The target is bacterial thioredoxin: MIELTKENFEQEVHQSKGVTFVDFWSDGCVPCKQLMPDVHAMAERHAGKAKFCSFNIDGARRVAMKEQVLGLPTMLIYIDGERKDSVTGSDLTINQIEEMVKKYI

The starting nanobody, numbered sequentially along its chain: QWQLVESGGGLVQAGGSLRLSCTASGFLVRDFDVGWYRQTAGNEREWVAFIEDSGRIEYADSVKGRFTISRDNAKNTVYLQMNSLKPEDTAVYYCAAFPLRGGILYGYWGQGTPVTVSS

Backbone model:
Amino acid sequence: MIELTKENFEQEVHQSKGVTFVDFWSDGCVPCKQLMPDVHAMAERHAGKAKFCSFNIDGARRVAMKEQVLGLPTMLIYIDGERKDSVTGSDLTINQIEEMVKKYI
Amino acid sequence: QWQLVESGGGLVQAGGSLRLSCTASGFLVRDFDVGWYRQTAGNEREWVAFIEDSGRIEYADSVKGRFTISRDNAKNTVYLQMNSLKPEDTAVYYCAAFPLRGGILYGYWGQGTPVTVSS
């Protein structure tokens, strides 16, 4: 998966064509870190069908606010650089995440 | 319970002004980053402006020079002063607050206030 930073977010997400998936997380988010192995495995299963990215929001809260990420865990789908779909919540499951991804690939 | 309530929307002529309010209950706006967003029919909600707990302010390019965000901690309220309004500014306006401490687990949206700018 591609590691996003506040410096590369615009180029890697908003200037990208096709399907881009972003996993928003933070160091303090236990459910985010518990999902991470499953999210990584899902990204490998669908490699080549979408651009899979992760973004640690620690030190980059303004980017999360502009992307309307007000809670964690949150997974976003972008199509041609535009926000298209999201799933969020402390009880979020990998099945819900993958169901969202499959709608666009 | 924690709430954000937007108010001040309405119908206004092009070139006119409105001031929107985002009043918090259950928490203090000074402890949060607060943003204004807007949504037109059939489109995604877009970011308009934010004010950080530090007082740092940023605006979307489409509203720079026309809109001003401010905070009144005594009234627990964040304002959006909208001047030189255009028909393109017609939308439902929302405020949202971001937690400042620890990881971000969940923010708070208001219910929205509609603004209509007629030509």

All structures and binding outcomes here come from computational prediction, and none has been measured.

Suppose the first trial puts A96->L into the binder's CDR3. Is that an upgrade? No, it is a predicted downgrade. A96 rests against target L70, and with leucine the binder cannot be placed reliably, perhaps for lack of room. The starting design remains the reference, the best so far, on which each trial builds.

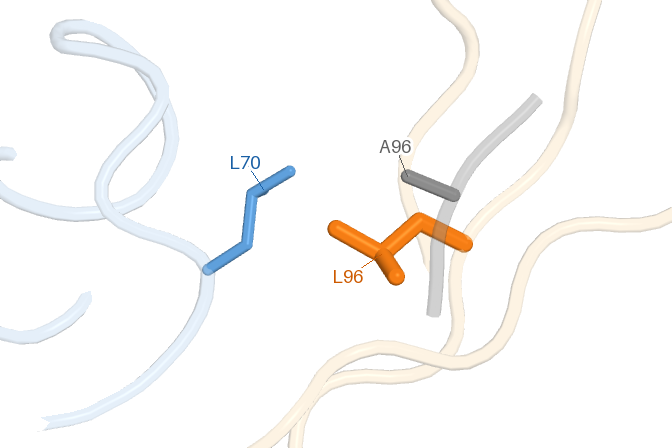
A96->L beside target L70, with the old side chain gray, the new one orange and target residues blue. Throughout, dashed lines are the polar contacts of just the one model drawn; the text goes by what most predictions agree on, which may be fewer bonds.

Does the D33->W + F98->V + L105->F variant retain less predicted affinity than the reference? No, it holds more, and becomes the reference. In CDR1, W33 gives up a salt bridge to target R61 but lies against R61, R62 and M65. In CDR3, V98 keeps the contacts with target M65 and L70, while F105 preserves a backbone hydrogen bond to L72 and adds packing against G71 and L72. Binder E44 also gains contact with target R83, while E52 stops packing against R62. Broader nonpolar contact may explain the gain, but this trial isolates no substitution.

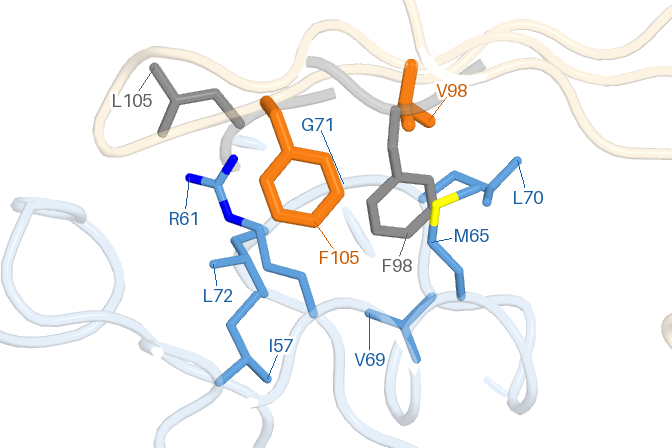
L105->F and F98->V near target M65, L70, G71 and L72.

What is the predicted effect of R56->N + L100->M on binding? Neutral, so the reference stays. In CDR2, N56 removes a positive charge beside target R62 but loses most of that contact. In CDR3, M100 trades a backbone hydrogen bond to target R61 for packing. Gains and losses may cancel.

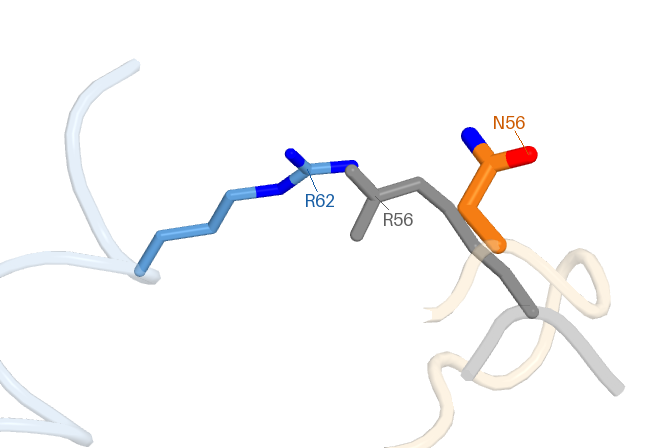
R56->N beside target R62.

Could you say whether R56->K + G103->Y + I104->H improves modelled affinity? No, it is steady, and the reference is kept. K56 still places a positive charge near target R62, and H104, like isoleucine, only grazes L72. Y103 adds contacts with target G28, C29, P31 and L72, including a backbone hydrogen bond to L72, yet the larger footprint brings no net benefit.

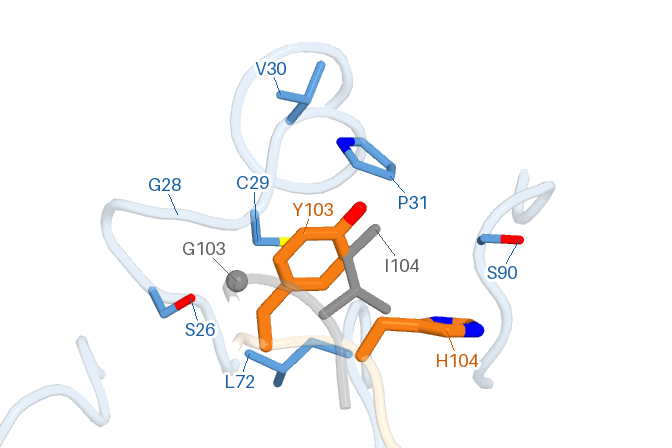
G103->Y and I104->H near target G28, C29, P31 and L72.

Suppose someone makes the reversal W33->D. Would that be an upgrade? No, a computed downgrade, so W33 stays. Aspartate restores the salt bridge to target R61, and binder E58 gains one to R62, but the ring's packing against R61, R62 and M65 disappears, as does binder E44's against R83. Arginine offers a flat face and a hydrocarbon stem, and covering these seems worth more here than pairing the charge.

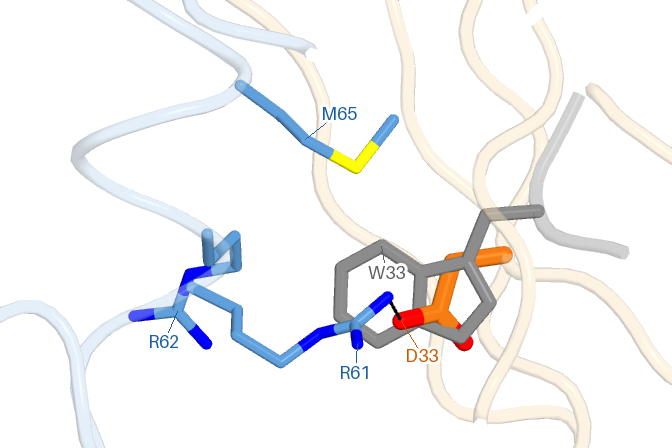
W33->D beside target R61, R62 and M65.

Is E52->M + R56->Y expected to retain less affinity than the reference? No, it holds more, and both substitutions are carried forward. These CDR2 positions face target R62. M52 replaces a salt bridge with packing, while Y56 keeps its packing and exchanges a like-charge encounter for a hydrogen bond. Binder R45 also gains a hydrogen bond to target Q68, and binder E58 settles against K66. Relieved repulsion and better coverage of R62 may both contribute.

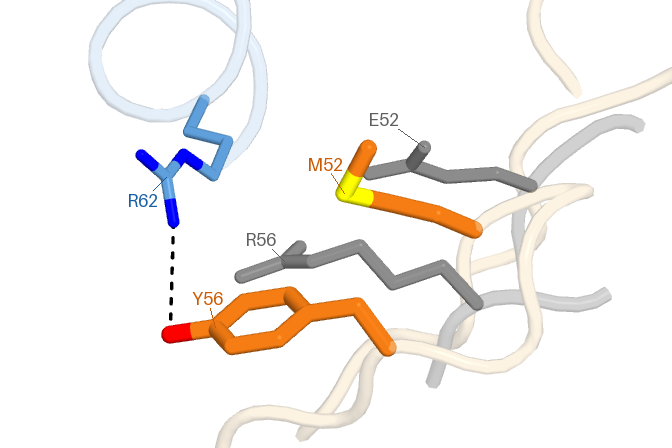
R56->Y and E52->M around target R62.

How does V98->I + F105->L affect predicted binding? Negatively, and the reference stands. I98 touches target M65 and L70 just as valine does. F105 lies against target I57, L70 and L72, whereas leucine meets I57 and G71 and makes a backbone hydrogen bond to L72. Either losing the ring or enlarging residue 98 could be responsible.

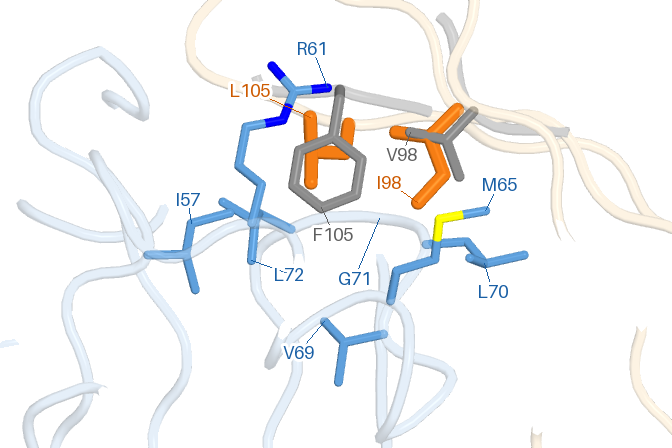
F105->L and V98->I near target I57, M65, L70 and L72.

Can you tell whether G107->I improves affinity? No, predicted affinity drops sharply, and the glycine stays. This CDR3 residue forms a backbone-to-backbone hydrogen bond with target L70, and the variant has no dependable bound arrangement. Such a close approach of two backbones probably leaves little space for a side chain.

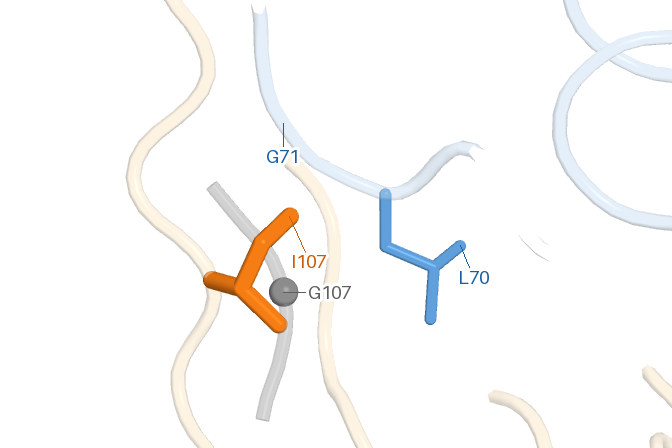
G107->I beside target L70 and G71.

Suppose a trial swaps in G35->E + F105->L + G107->E. Is that an upgrade? No, it is a large predicted downgrade and is discarded. In the reference, G35 brushes target M65, F105 contacts I57, L70 and L72, and G107 bonds to L70. The variant cannot be positioned with confidence. Crowding at 107 would fit the previous trial, though the other substitutions may add harm.

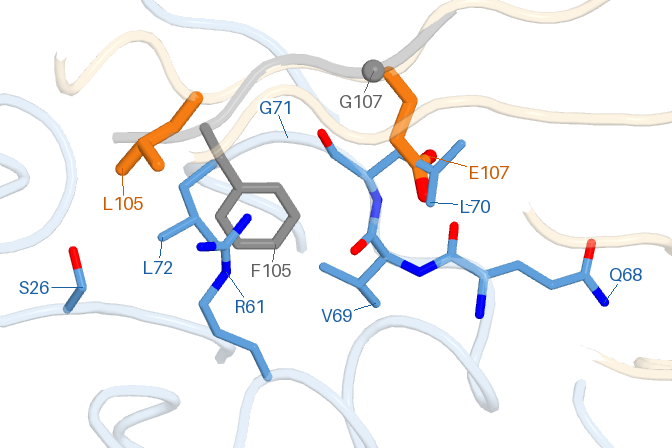
F105->L and G107->E, laid onto the earlier design's pose, near target V69, L70, G71 and L72.

Does the V34->W variant retain less computed affinity than the reference? Yes, it retains less and is set aside. Either residue at this CDR1 position only skims target M65, but binder F50 loses its packing against M65, and binder E58 against K66. The bulky ring may disturb the interface indirectly.

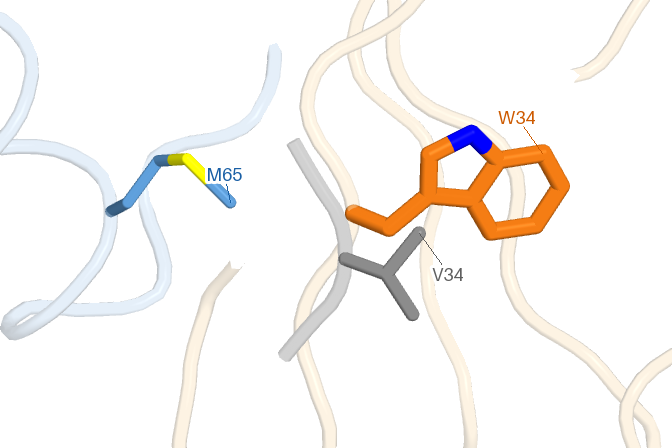
V34->W near target M65.

What is the modelled effect of E58->W on binding? Strongly negative, so E58 stays. This CDR2 glutamate lies along target K66 and forms a salt bridge with it, while tryptophan leans on R62 instead. Binder W33 loses its contact with R62, and binder R45 loses packing and a hydrogen bond with target Q68. This charge pair appears to help hold its surroundings in place.

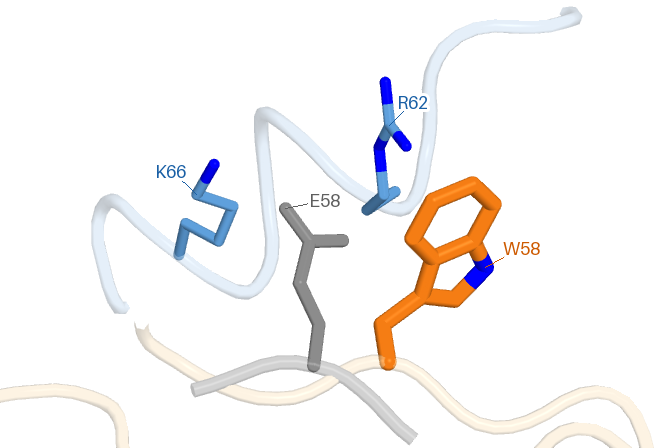
E58->W beside target R62 and K66.

Would you say that F105->Y improves affinity? No, predicted affinity is steady, and the reference keeps F105. Tyrosine preserves the contacts with target I57, L70 and L72, adding G71 and a hydrogen bond to the V69 backbone. That bond may merely repay the cost of taking the hydroxyl out of water.

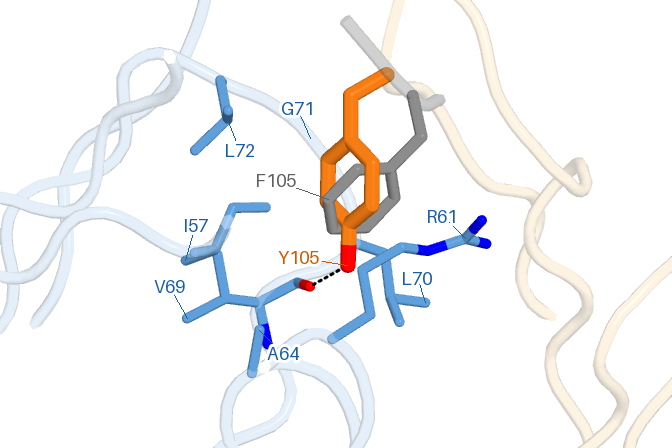
F105->Y among target I57, V69, L70, G71 and L72.

Suppose someone swaps in L100->S. Would that be an upgrade? Yes, a predicted upgrade, and the new reference. Both residues hydrogen-bond to target R61 through their backbone, so the contacts do not explain the gain. A small polar side chain may simply suit this part of CDR3.

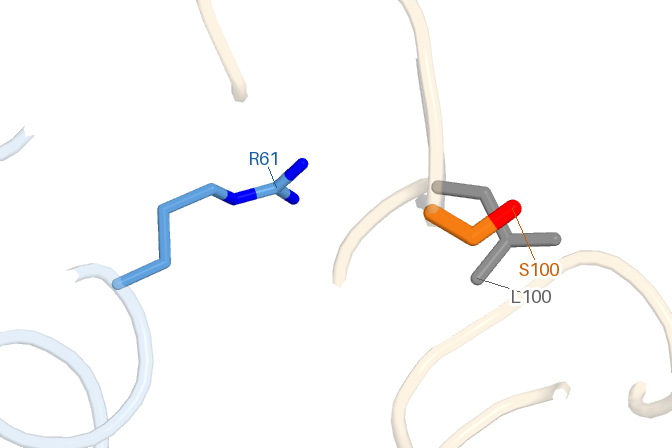
L100->S beside target R61.

Does W33->H + I104->V retain less modelled affinity than the reference? Yes, it retains less, so neither is kept. H33 reaches target R61 and M65 but no longer R62. I104 sits against target G28 and C29, whereas valine scarcely reaches G28. Hydrogen bonds from binder Y56 to R62 and S100 to R61 vanish, although binder G102 gains one to R61. Both smaller side chains cover less of the target, which may account for the decline.

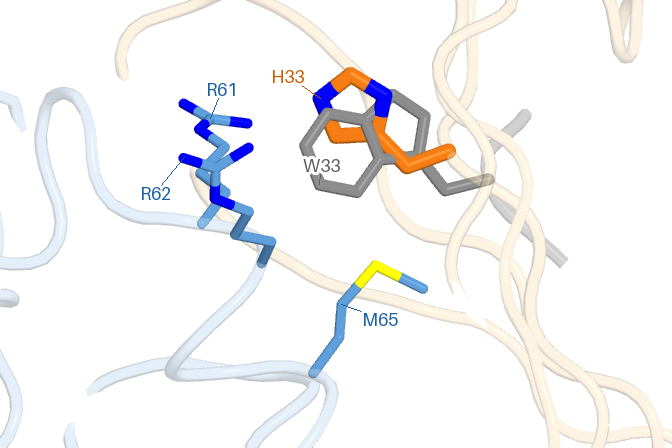
W33->H beside target R61, R62 and M65.

Briefly, what is the predicted effect of A96->V + R101->E on binding? Strongly negative, leaving the reference unchanged. A96 now only lightly touches target M65 and L70, whereas valine presses on L70, and binder R45 loses a hydrogen bond to target Q68. Residue 101 remains marginal to target R61. Crowding at 96 would agree with the first trial, but the charge reversal may also matter.

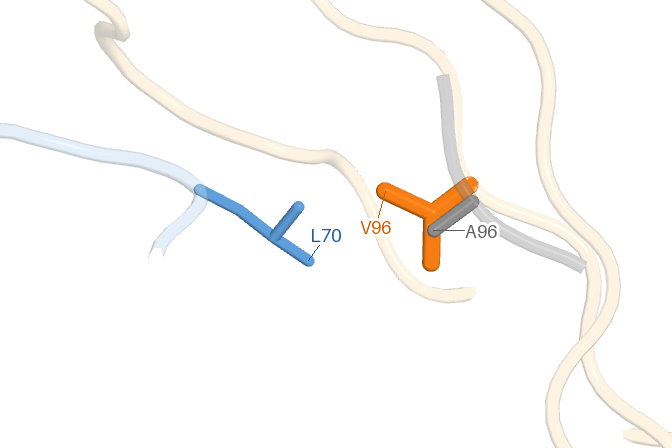
A96->V beside target L70.

Could you tell whether S100->I + G107->R improves affinity? No, computed affinity falls steeply, and the pair is dropped. I100 keeps the backbone bond to target R61, but R107 lies against L70 without glycine's backbone bond. Binder R45 also loses a hydrogen bond to target Q68, and binder V98 its contact with M65. A side chain at 107 is again suspect, alongside the loss of serine.

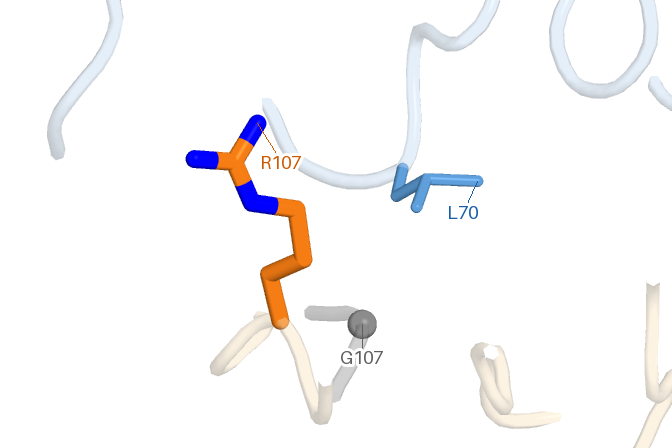
G107->R beside target L70.

Suppose CDR3 receives A96->P + R101->F + Y106->L. Is that an upgrade? No, a large modelled downgrade, and the reference holds. P96 bears on target L70, and F101, like arginine, hardly meets R61. L106 loses tyrosine's light contacts with target L70, G71, L72 and S90, and binder R45 again loses a hydrogen bond to Q68. Proline could distort the backbone, though its share cannot be separated.

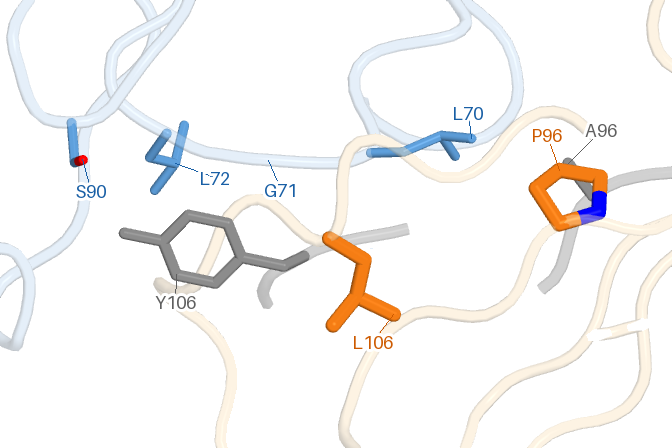
Y106->L and A96->P near target L70, G71, L72 and S90.

Does the F50->E + I104->L variant retain less predicted affinity than the reference? Yes, far less, and it is not adopted. In CDR2, F50 spans target R62, M65 and K66, while glutamate contacts only R62. L104 lets go of target G28 and C29. Binder F105 gains target A64, but hydrogen bonds from binder R45 to Q68 and Y56 to R62 are lost. A negative charge seems a poor replacement for the ring even among basic residues, though L104 may share the blame.

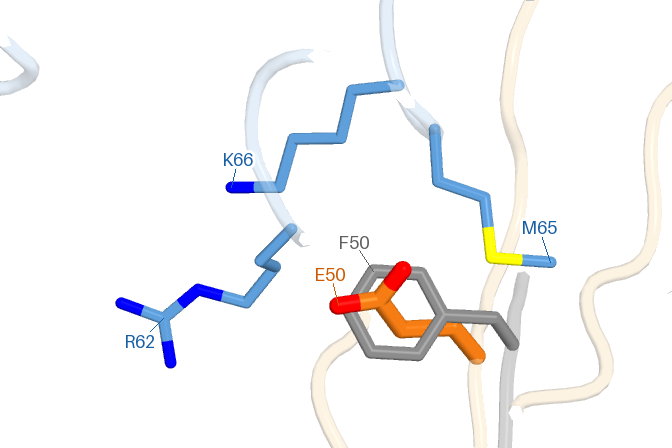
F50->E beside target R62, M65 and K66.

What is the expected effect of G103->E + F105->Y on binding? Negative, so the reference stays. E103 exchanges a faint contact with target S26 for one with G28. Y105 keeps the ring's contacts, adding target L72 and a hydrogen bond to the V69 backbone. Binder G102 gains a backbone bond to target R61, but binder F50 parts from M65, and R62 loses both M52's packing and Y56's hydrogen bond. Since F105->Y alone is neutral in an earlier reference, E103 or the combination is the likelier cause.

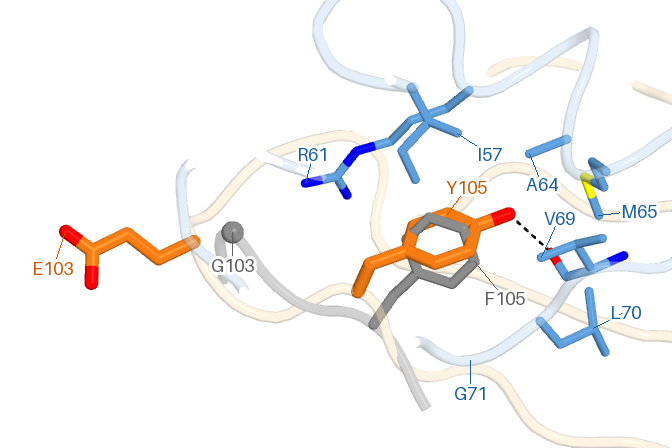
F105->Y and G103->E with target I57, R61, V69, L70 and G71.

The best design overall carries D33->W + E52->M + R56->Y + F98->V + L100->S + L105->F: QWQLVESGGGLVQAGGSLRLSCTASGFLVRDFWVGWYRQTAGNEREWVAFIMDSGYIEYADSVKGRFTISRDNAKNTVYLQMNSLKPEDTAVYYCAAVPSRGGIFYGYWGQGTPVTVSS

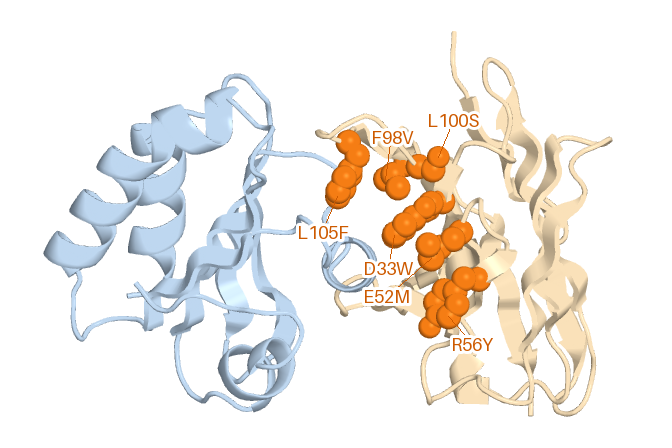
The final complex, with the target pale blue, the binder pale orange and side chains that differ from the start as orange spheres.

This design is predicted to bind far better than the start, with moderate confidence in its interface. The predictions favor covering the target's helical R61, R62, M65 and K66 with aromatic and nonpolar binder side chains: W33 most clearly, along with F50, M52 and Y56, whose evidence comes from combined substitutions. They also favor keeping binder E58 paired with target K66. Along the target loop from V69 to L72, they favor phenylalanine or tyrosine at binder position 105, a small alanine at 96 and glycine at 107 for the backbone bond to L70. Serine is preferred to leucine at 100. Binder V98 and I104 add nonpolar contact, while framework Y37, R45 and W109 surround target Q68.

The predictions argue against added bulk at binder positions 34, 96 and 107, against trading the rings at 33 and 50 for acidic residues, and against assuming that an extra contact or hydrogen bond makes a better design.